Nanobody variants against ribosomal RNA large subunit methyltransferase H

A lysine on a strand offers a positive charge beside the helices and loops that make up this site on ribosomal RNA large subunit methyltransferase H from Bacteroidota. All structures and binding outcomes here are computed predictions, with no assay behind them.

Target: MKIVFLVIGKTSERFISDGMSIFESRLRHYGKYETLVVSDVKGGAKMSSDALKIEEGRAFKKYLLPGDRLILLDEKGKQYSSRDFAGQVQKWMNSGPKRLVFVVGGAFGFSAEMHGIAEGKLSLSSMTTSHQLVRVLFLEQLYRAFTILNNEPYHND

Starting nanobody: EVQLVESGGGVVQPGGSLRLSCAASGFTLSDRLSYWYRQAAGIERELIASIDLDGDGYRVDSVKGRFTISRDNSENTMYLQMNSLRAEDTGLYYCAARPPFGFGDAKYYWGQGTLVTVSS

Predicted complex (target, then binder):
Amino acid sequence: MKIVFLVIGKTSERFISDGMSIFESRLRHYGKYETLVVSDVKGGAKMSSDALKIEEGRAFKKYLLPGDRLILLDEKGKQYSSRDFAGQVQKWMNSGPKRLVFVVGGAFGFSAEMHGIAEGKLSLSSMTTSHQLVRVLFLEQLYRAFTILNNEPYHND
Amino acid sequence: EVQLVESGGGVVQPGGSLRLSCAASGFTLSDRLSYWYRQAAGIERELIASIDLDGDGYRVDSVKGRFTISRDNSENTMYLQMNSLRAEDTGLYYCAARPPFGFGDAKYYWGQGTLVTVSS
Repeated sequence: MKIVFLVIGKTSERFISDGMSIFESRLRHYGKYETLVVSDVKGGAKMSSDALKIEEGRAFKKYLLPGDRLILLDEKGKQYSSRDFAGQVQKWMNSGPKRLVFVVGGAFGFSAEMHGIAEGKLSLSSMTTSHQLVRVLFLEQLYRAFTILNNEPYHND
Repeated sequence: EVQLVESGGGVVQPGGSLRLSCAASGFTLSDRLSYWYRQAAGIERELIASIDLDGDGYRVDSVKGRFTISRDNSENTMYLQMNSLRAEDTGLYYCAARPPFGFGDAKYYWGQGTLVTVSS
């Protein structure tokens, strides 16, 4: 089973890409891990929000494979404590997907079609954060979840 | 045997309301991503609304604010509440469910459809 982190648009800030690299390296200690970057939709700045979400959804689907379990990072998703998130990650992995795929959407979120194929939703915070910064935040939280599952001294209650 | 049965279609005036039901048998509806689709004459079947495993509903923008999808787990039934109906909403309405787990592997289960006609 592989974990895939699917994002749209290049990471634009060096400190974010450096931060991502740290946690990506640590996550590879626990298993197969990959970050996939979907190109921005061309002409997206001139599209309506609905049209853009639909085209972004089509772009994401090109990266999905049979056997994927899809979890959206969405502001209306479930929020977890660190220990509850670790438990949920274990449940998702135990369900036996070929890949566990986490997706960060564009500025307007996800199309109805993307919600219709997603098998979970996750919210990291009730506060609004930039789509770029959320990449580092998610990877750190995922790493923390793995340290909890392996009884390693990273998370403090 | 897996079965989905739609009901609640009919003839209604513009501005009216209808509630469609989709009763599932042979599987637990809350374990499945579930959908309402619409097919107008001469047009391909189109997604209208979906409900996820957590019971959160999503709608395409053309029906946002007018249609609400919901599920009653104790009755193994999902619903489409349609308000402020327009002539453009006329069509055959299908419920659908997808087996759990696995993008791209899913063979959808389909109901037979229920007809909604909006006319004065």

Numbering runs sequentially along each chain rather than by an antibody scheme. Mutations are always in the binder, and each design is built on and compared with the running best, initially the starting nanobody.

1. Y35 in CDR1 rests on target G116 and hydrogen-bonds to its backbone, while D105 in CDR3 meets target P66 and G67. How does binding shift, if at all, with Y35→E/D105→V? It shifts downward in the prediction, and no reliable pose emerges. Losing hydrogen bonds from both side chains may be responsible.

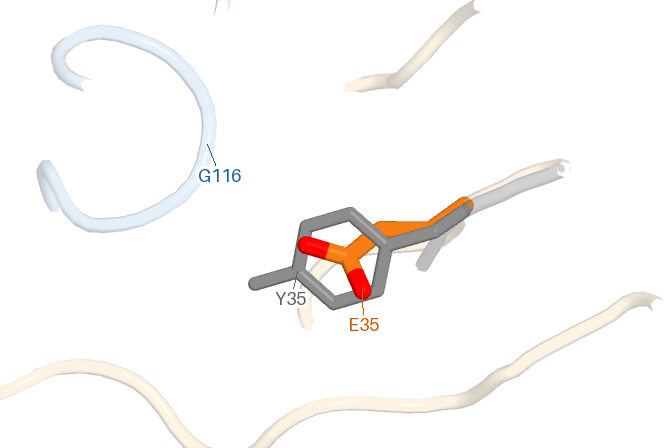
Y35→E near target G116, overlaid on the earlier pose, with the old side chain gray, the new one orange and the target blue. Each close-up shows one of several predicted models, with close polar atoms joined by dashes; the text goes by what most predictions agree on, which may be fewer bonds.

2. In CDR2, D52 forms a salt bridge with target K121, and Y58 contacts target H115 and K121. F103 in CDR3 nestles among target K61, L64, D68 and I117. Should I prioritize D52→E/Y58→E/F103→Y? No, predicted binding falls. The binder's placement is uncertain, but added acids may crowd CDR2, and a hydroxyl may suit F103's partly greasy niche poorly.

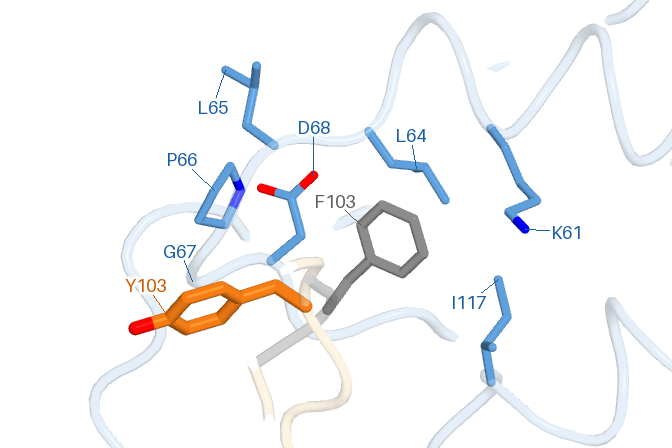
F103→Y overlaid on the earlier pose, among target K61, L64, D68 and I117.

3. D52 pairs with target K121, and F103 lies against target L64 and I117. Is the binder improved by D52→S/F103→M? It appears not; modelled binding worsens, without a dependable pose. The missing charge, the missing ring or both could account for it.

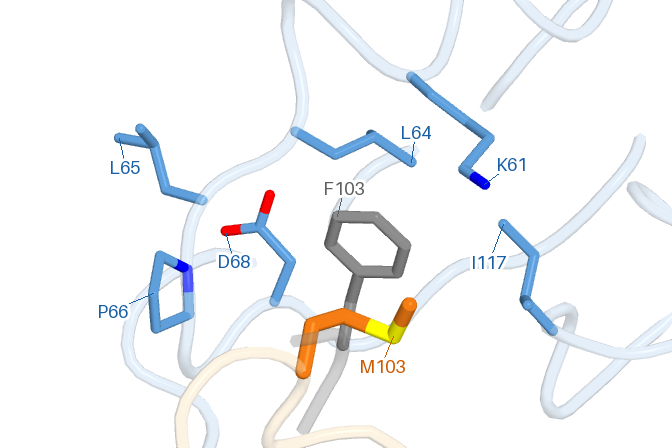
F103→M overlaid on the earlier pose, near target L64 and I117.

4. Y58 leans on target H115 and hydrogen-bonds to K121, while D105 hydrogen-bonds to the target's G67 backbone. Does Y58→V/D105→N hurt binding? Yes, it is predicted to. The new contacts are unclear, though valine is probably too short to stand in for tyrosine.

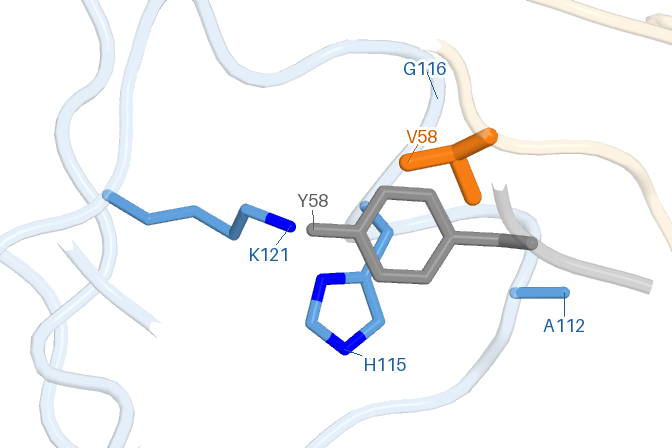
Y58→V near target H115 and K121.

5. Y35 hydrogen-bonds to target G116, which binder S50 and R98 only graze. What does Y35→F/S50→G/R98→Y do to affinity? It reduces predicted affinity and leaves the pose unsettled. Removing Y35's hydroxyl is one plausible cause, inseparable here from the other two mutations.

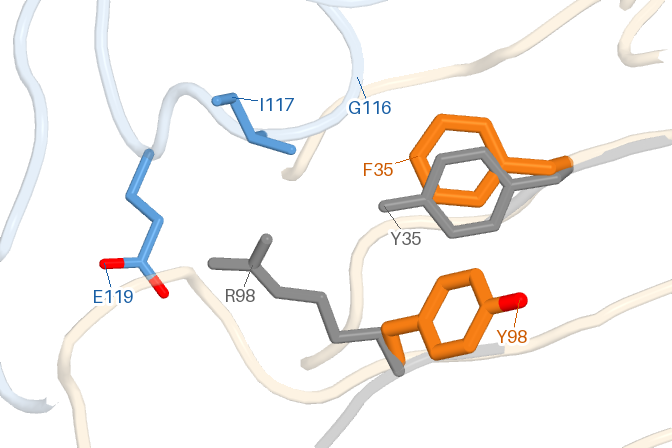
Y35→F/R98→Y overlaid on the earlier pose, near target G116, I117 and E119.

6. L33 in CDR1 sits against target I117, and D52 pairs with target K121. Does L33→S/D52→Y improve complementarity? No, computed binding worsens. No clear arrangement results, perhaps because a hydrophobic contact and a charge pair go together.

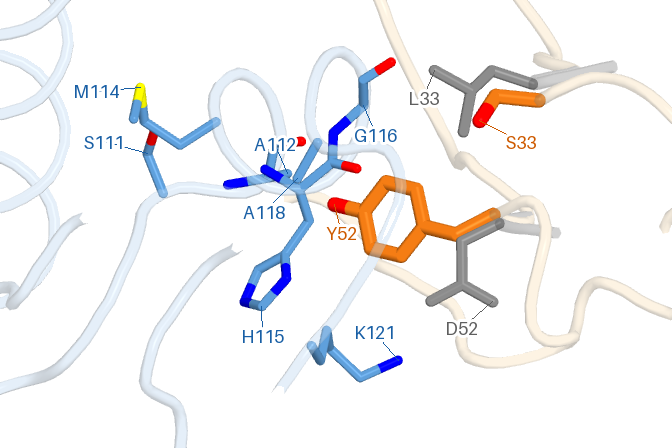
L33→S/D52→Y overlaid on the earlier pose, near target H115, A118 and K121.

7. G102 brushes target G67 and D68, and F103 hydrogen-bonds to both, backbone to backbone. How does binding shift with G102→D/F103→L? The predicted shift is downward, with no trustworthy pose. Aspartate may be repelled by target D68, and leucine may fill the ring's space poorly.

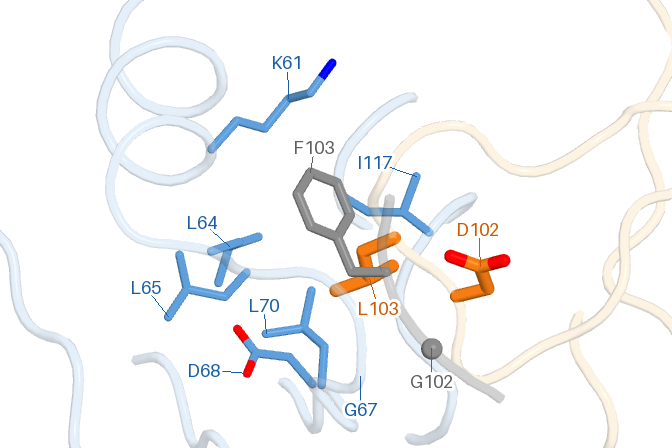
G102→D/F103→L near target L64, G67, D68 and I117.

8. L33 contacts target I117, which R98 in CDR3 scarcely reaches. Should I prioritize L33→R/R98→Q? No, binding is expected to fall. The geometry is unresolved, but a charge may be unwelcome where leucine meets a hydrophobic partner.

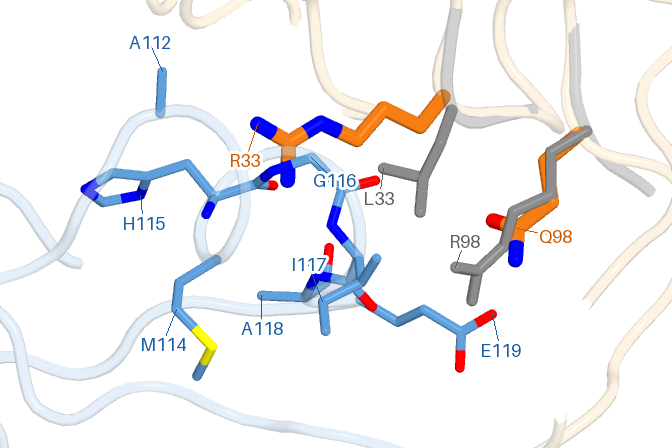
L33→R/R98→Q overlaid on the earlier pose, near target G116, I117 and E119.

9. L33 rests on target I117, while R59 skims target A112 and G102 skims target G67 and D68. Is the binder improved by L33→K/R59→Y/G102→F? It appears not; predicted binding worsens, and the binder cannot be placed reliably. Charge at position 33 or bulk at 102 could be the cost.

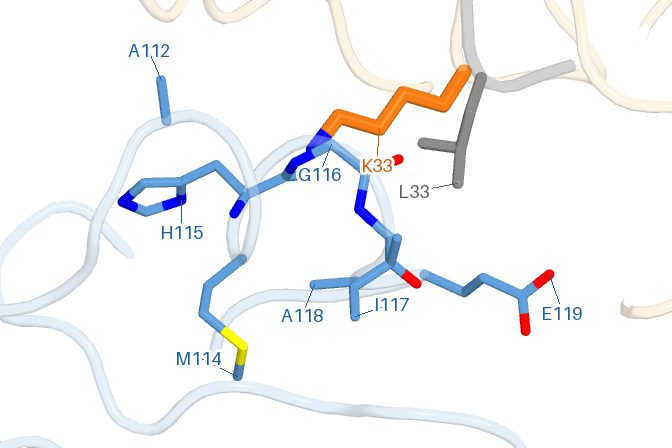
L33→K overlaid on the earlier pose, near target I117 and E119.

10. D52 pairs with target K121, R59 grazes target A112, and D105 holds target P66 and G67. Does D52→E/R59→I/D105→S hurt binding? No, it is predicted to help, and this becomes the running best. In a shifted pose, E52 meets target E119 and hydrogen-bonds to the G120 and K121 backbone, I59 has no steady partner, and S105 just brushes target P66. Binder L53 and D54 engage target R69, L33 moves to target E119, and D56 and Y58 lose their bonds to target K121. The gain may come from this rearrangement as a whole.

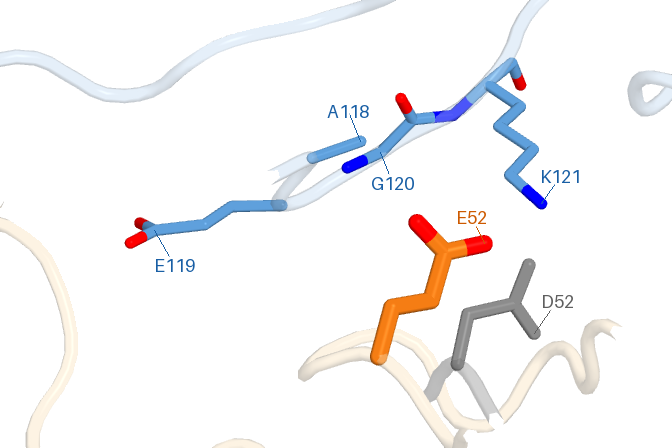
D52→E near target E119, G120 and K121.

11. D54 now forms a salt bridge with target R69 and a hydrogen bond with W92, while F101 lies across target G67, R69 and S95 to P97. What does D54→L/F101→N do to affinity? It reduces predicted affinity sharply. No convincing pose remains, plausibly because both a charge pair and broad aromatic packing are removed.

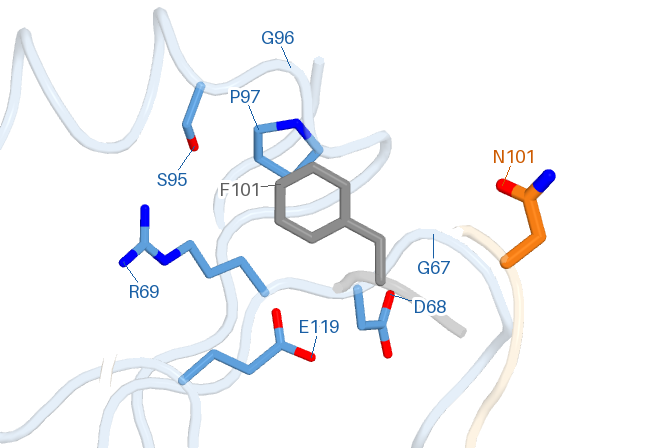
F101→N overlaid on the earlier pose, near target G67, R69 and P97.

12. D54 pairs with target R69, Y58 leans on target H115, and P100 grazes target E119. Does D54→F/Y58→Q/P100→H improve complementarity? No, modelled binding worsens greatly, with the placement in doubt. Losing the acid, the tyrosine ring or proline's rigidity could each contribute.

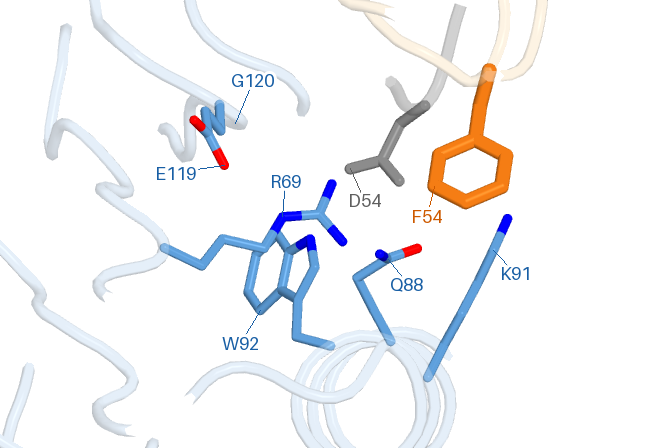
D54→F overlaid on the earlier pose, near target R69 and W92.

13. L33 and, faintly, P100 touch target E119, while F103 sits among target K61, L64 and I117. How does binding shift with L33→Y/P100→H/F103→M? It shifts far downward in the prediction. Without a reliable pose the cause is uncertain, though flexible methionine may be a poor substitute for a flat ring.

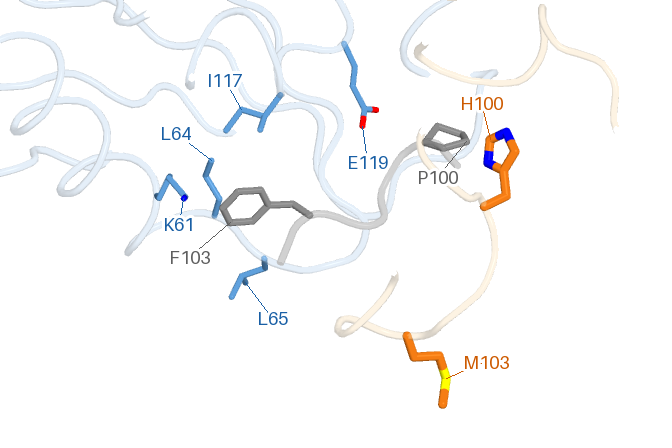
P100→H/F103→M overlaid on the earlier pose, near target L64, I117 and E119.

14. L33 meets target E119, F101 covers target R69 and its surroundings, and F103 contacts target L64 and I117. Should I prioritize L33→P/F101→G/F103→V? No, expected binding falls steeply, and no pose is well supported. Two rings disappear and proline may distort CDR1, so no single mutation can be blamed.

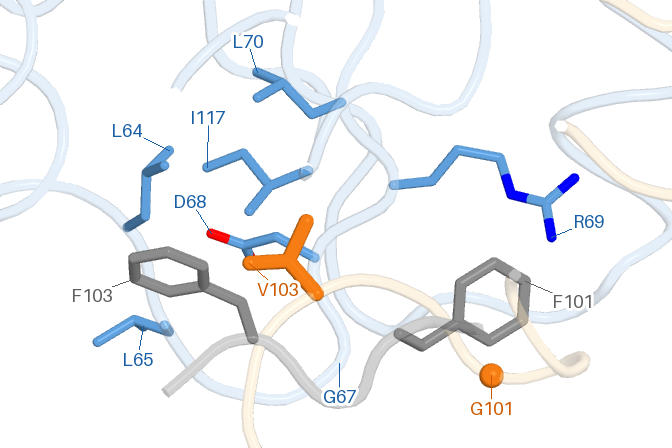
F101→G/F103→V near target L64, R69 and I117.

15. S50 in CDR2 lightly touches target H115, and E52 lies along target E119 to K121. Is the binder improved by S50→T/E52→D? It appears so, by a large predicted margin, making this the running best. The pose shifts again: T50 presses on target G116, and the restored D52 joins D54 and D56 in salt bridges to target K121. Framework L47 gains target E113, while L33 leaves target E119, and L53 and D54 leave target R69. Threonine's extra methyl may snug the fit while the shorter acid gathers CDR2 around the lysine, but neither is tested alone.

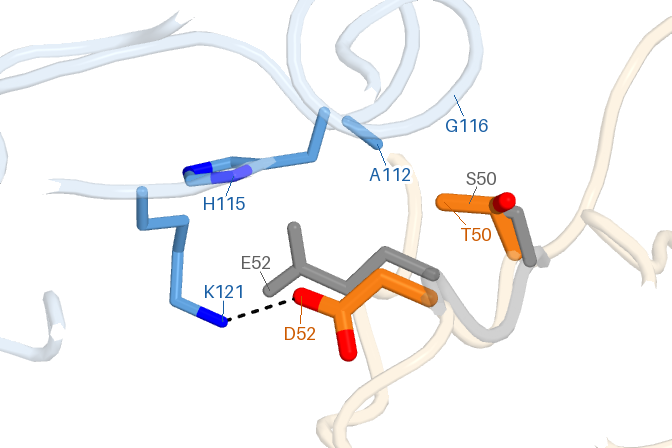
S50→T/E52→D near target H115, G116 and K121, with the old binder overlaid on the new pose.

16. F101 rests on target R69, and G102 skims target G67 to R69. Does F101→Q/G102→R hurt binding? Yes, computed binding suffers badly. Q101 hardly reaches target E119, while R102 contacts target G67, D68 and P97 and hydrogen-bonds to the S95 backbone. It also brings positive charge close to target R69, and that repulsion may outweigh the added contacts.

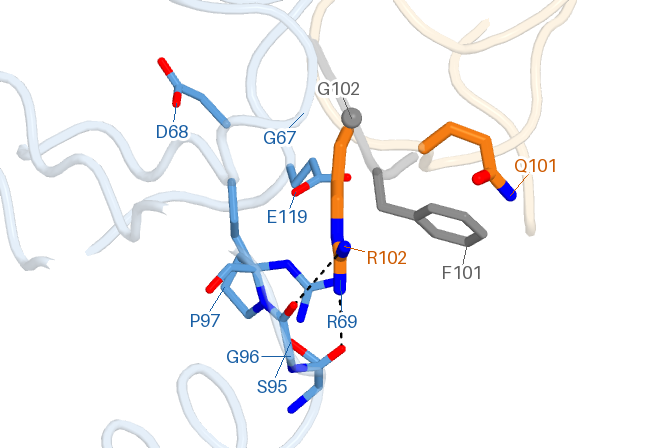
F101→Q/G102→R near target R69, S95, P97 and E119.

17. F101 lies against target R69, and S105 grazes target G67. What does F101→G/S105→D do to affinity? It raises predicted affinity, and both mutations enter the running best. G101 and D105 only brush target G67, which does little to explain the gain. Binder R98 acquires a hydrogen bond to the target's I117 backbone, perhaps because glycine lets CDR3 settle differently.

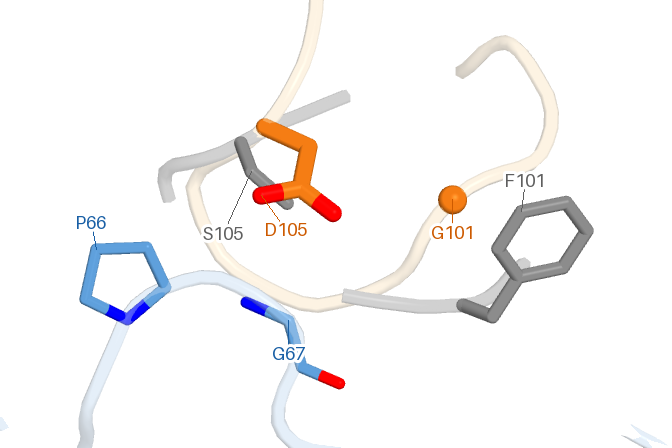
F101→G/S105→D near target P66 and G67, with the old binder overlaid on the new pose.

Design 17 is the best overall. With D52 and D105 restored, it differs from the start by S50→T/R59→I/F101→G. It is predicted to bind far better than the start, and its interface is modelled with moderate confidence.

Final nanobody: EVQLVESGGGVVQPGGSLRLSCAASGFTLSDRLSYWYRQAAGIERELIATIDLDGDGYIVDSVKGRFTISRDNSENTMYLQMNSLRAEDTGLYYCAARPPGGFGDAKYYWGQGTLVTVSS

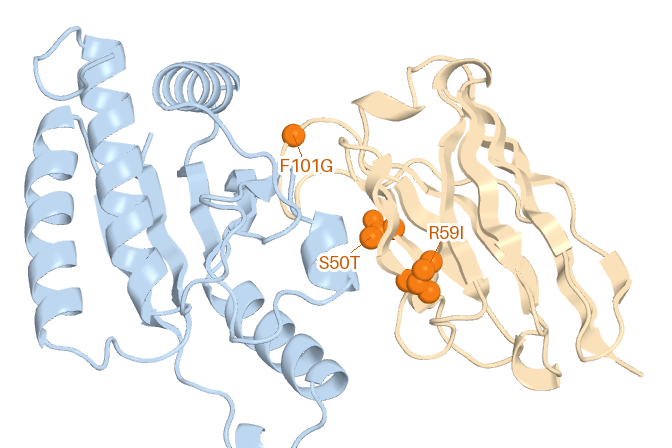
The final complex, with the target pale blue, the binder pale orange and side chains that differ from the start as orange spheres.

The predictions favor short acids at binder positions 52, 54 and 56, surrounding target K121. Along the target's A112 to A118 stretch, they favor leucine at 33, a hydrogen-bonding tyrosine at 35, threonine at 50, tyrosine at 58 and an arginine at 98 that reaches the backbone. In CDR3 they favor phenylalanine at 103, with its ring against target L64, L65 and I117 and its backbone bonded to target G67 and D68. Position 101 can do without a ring in the final pose.

The predictions argue against replacing F103, putting charge at 33, or giving G102 bulk or charge, especially a positive charge beside target R69. Since every design changes several residues, these preferences are inferred from combinations.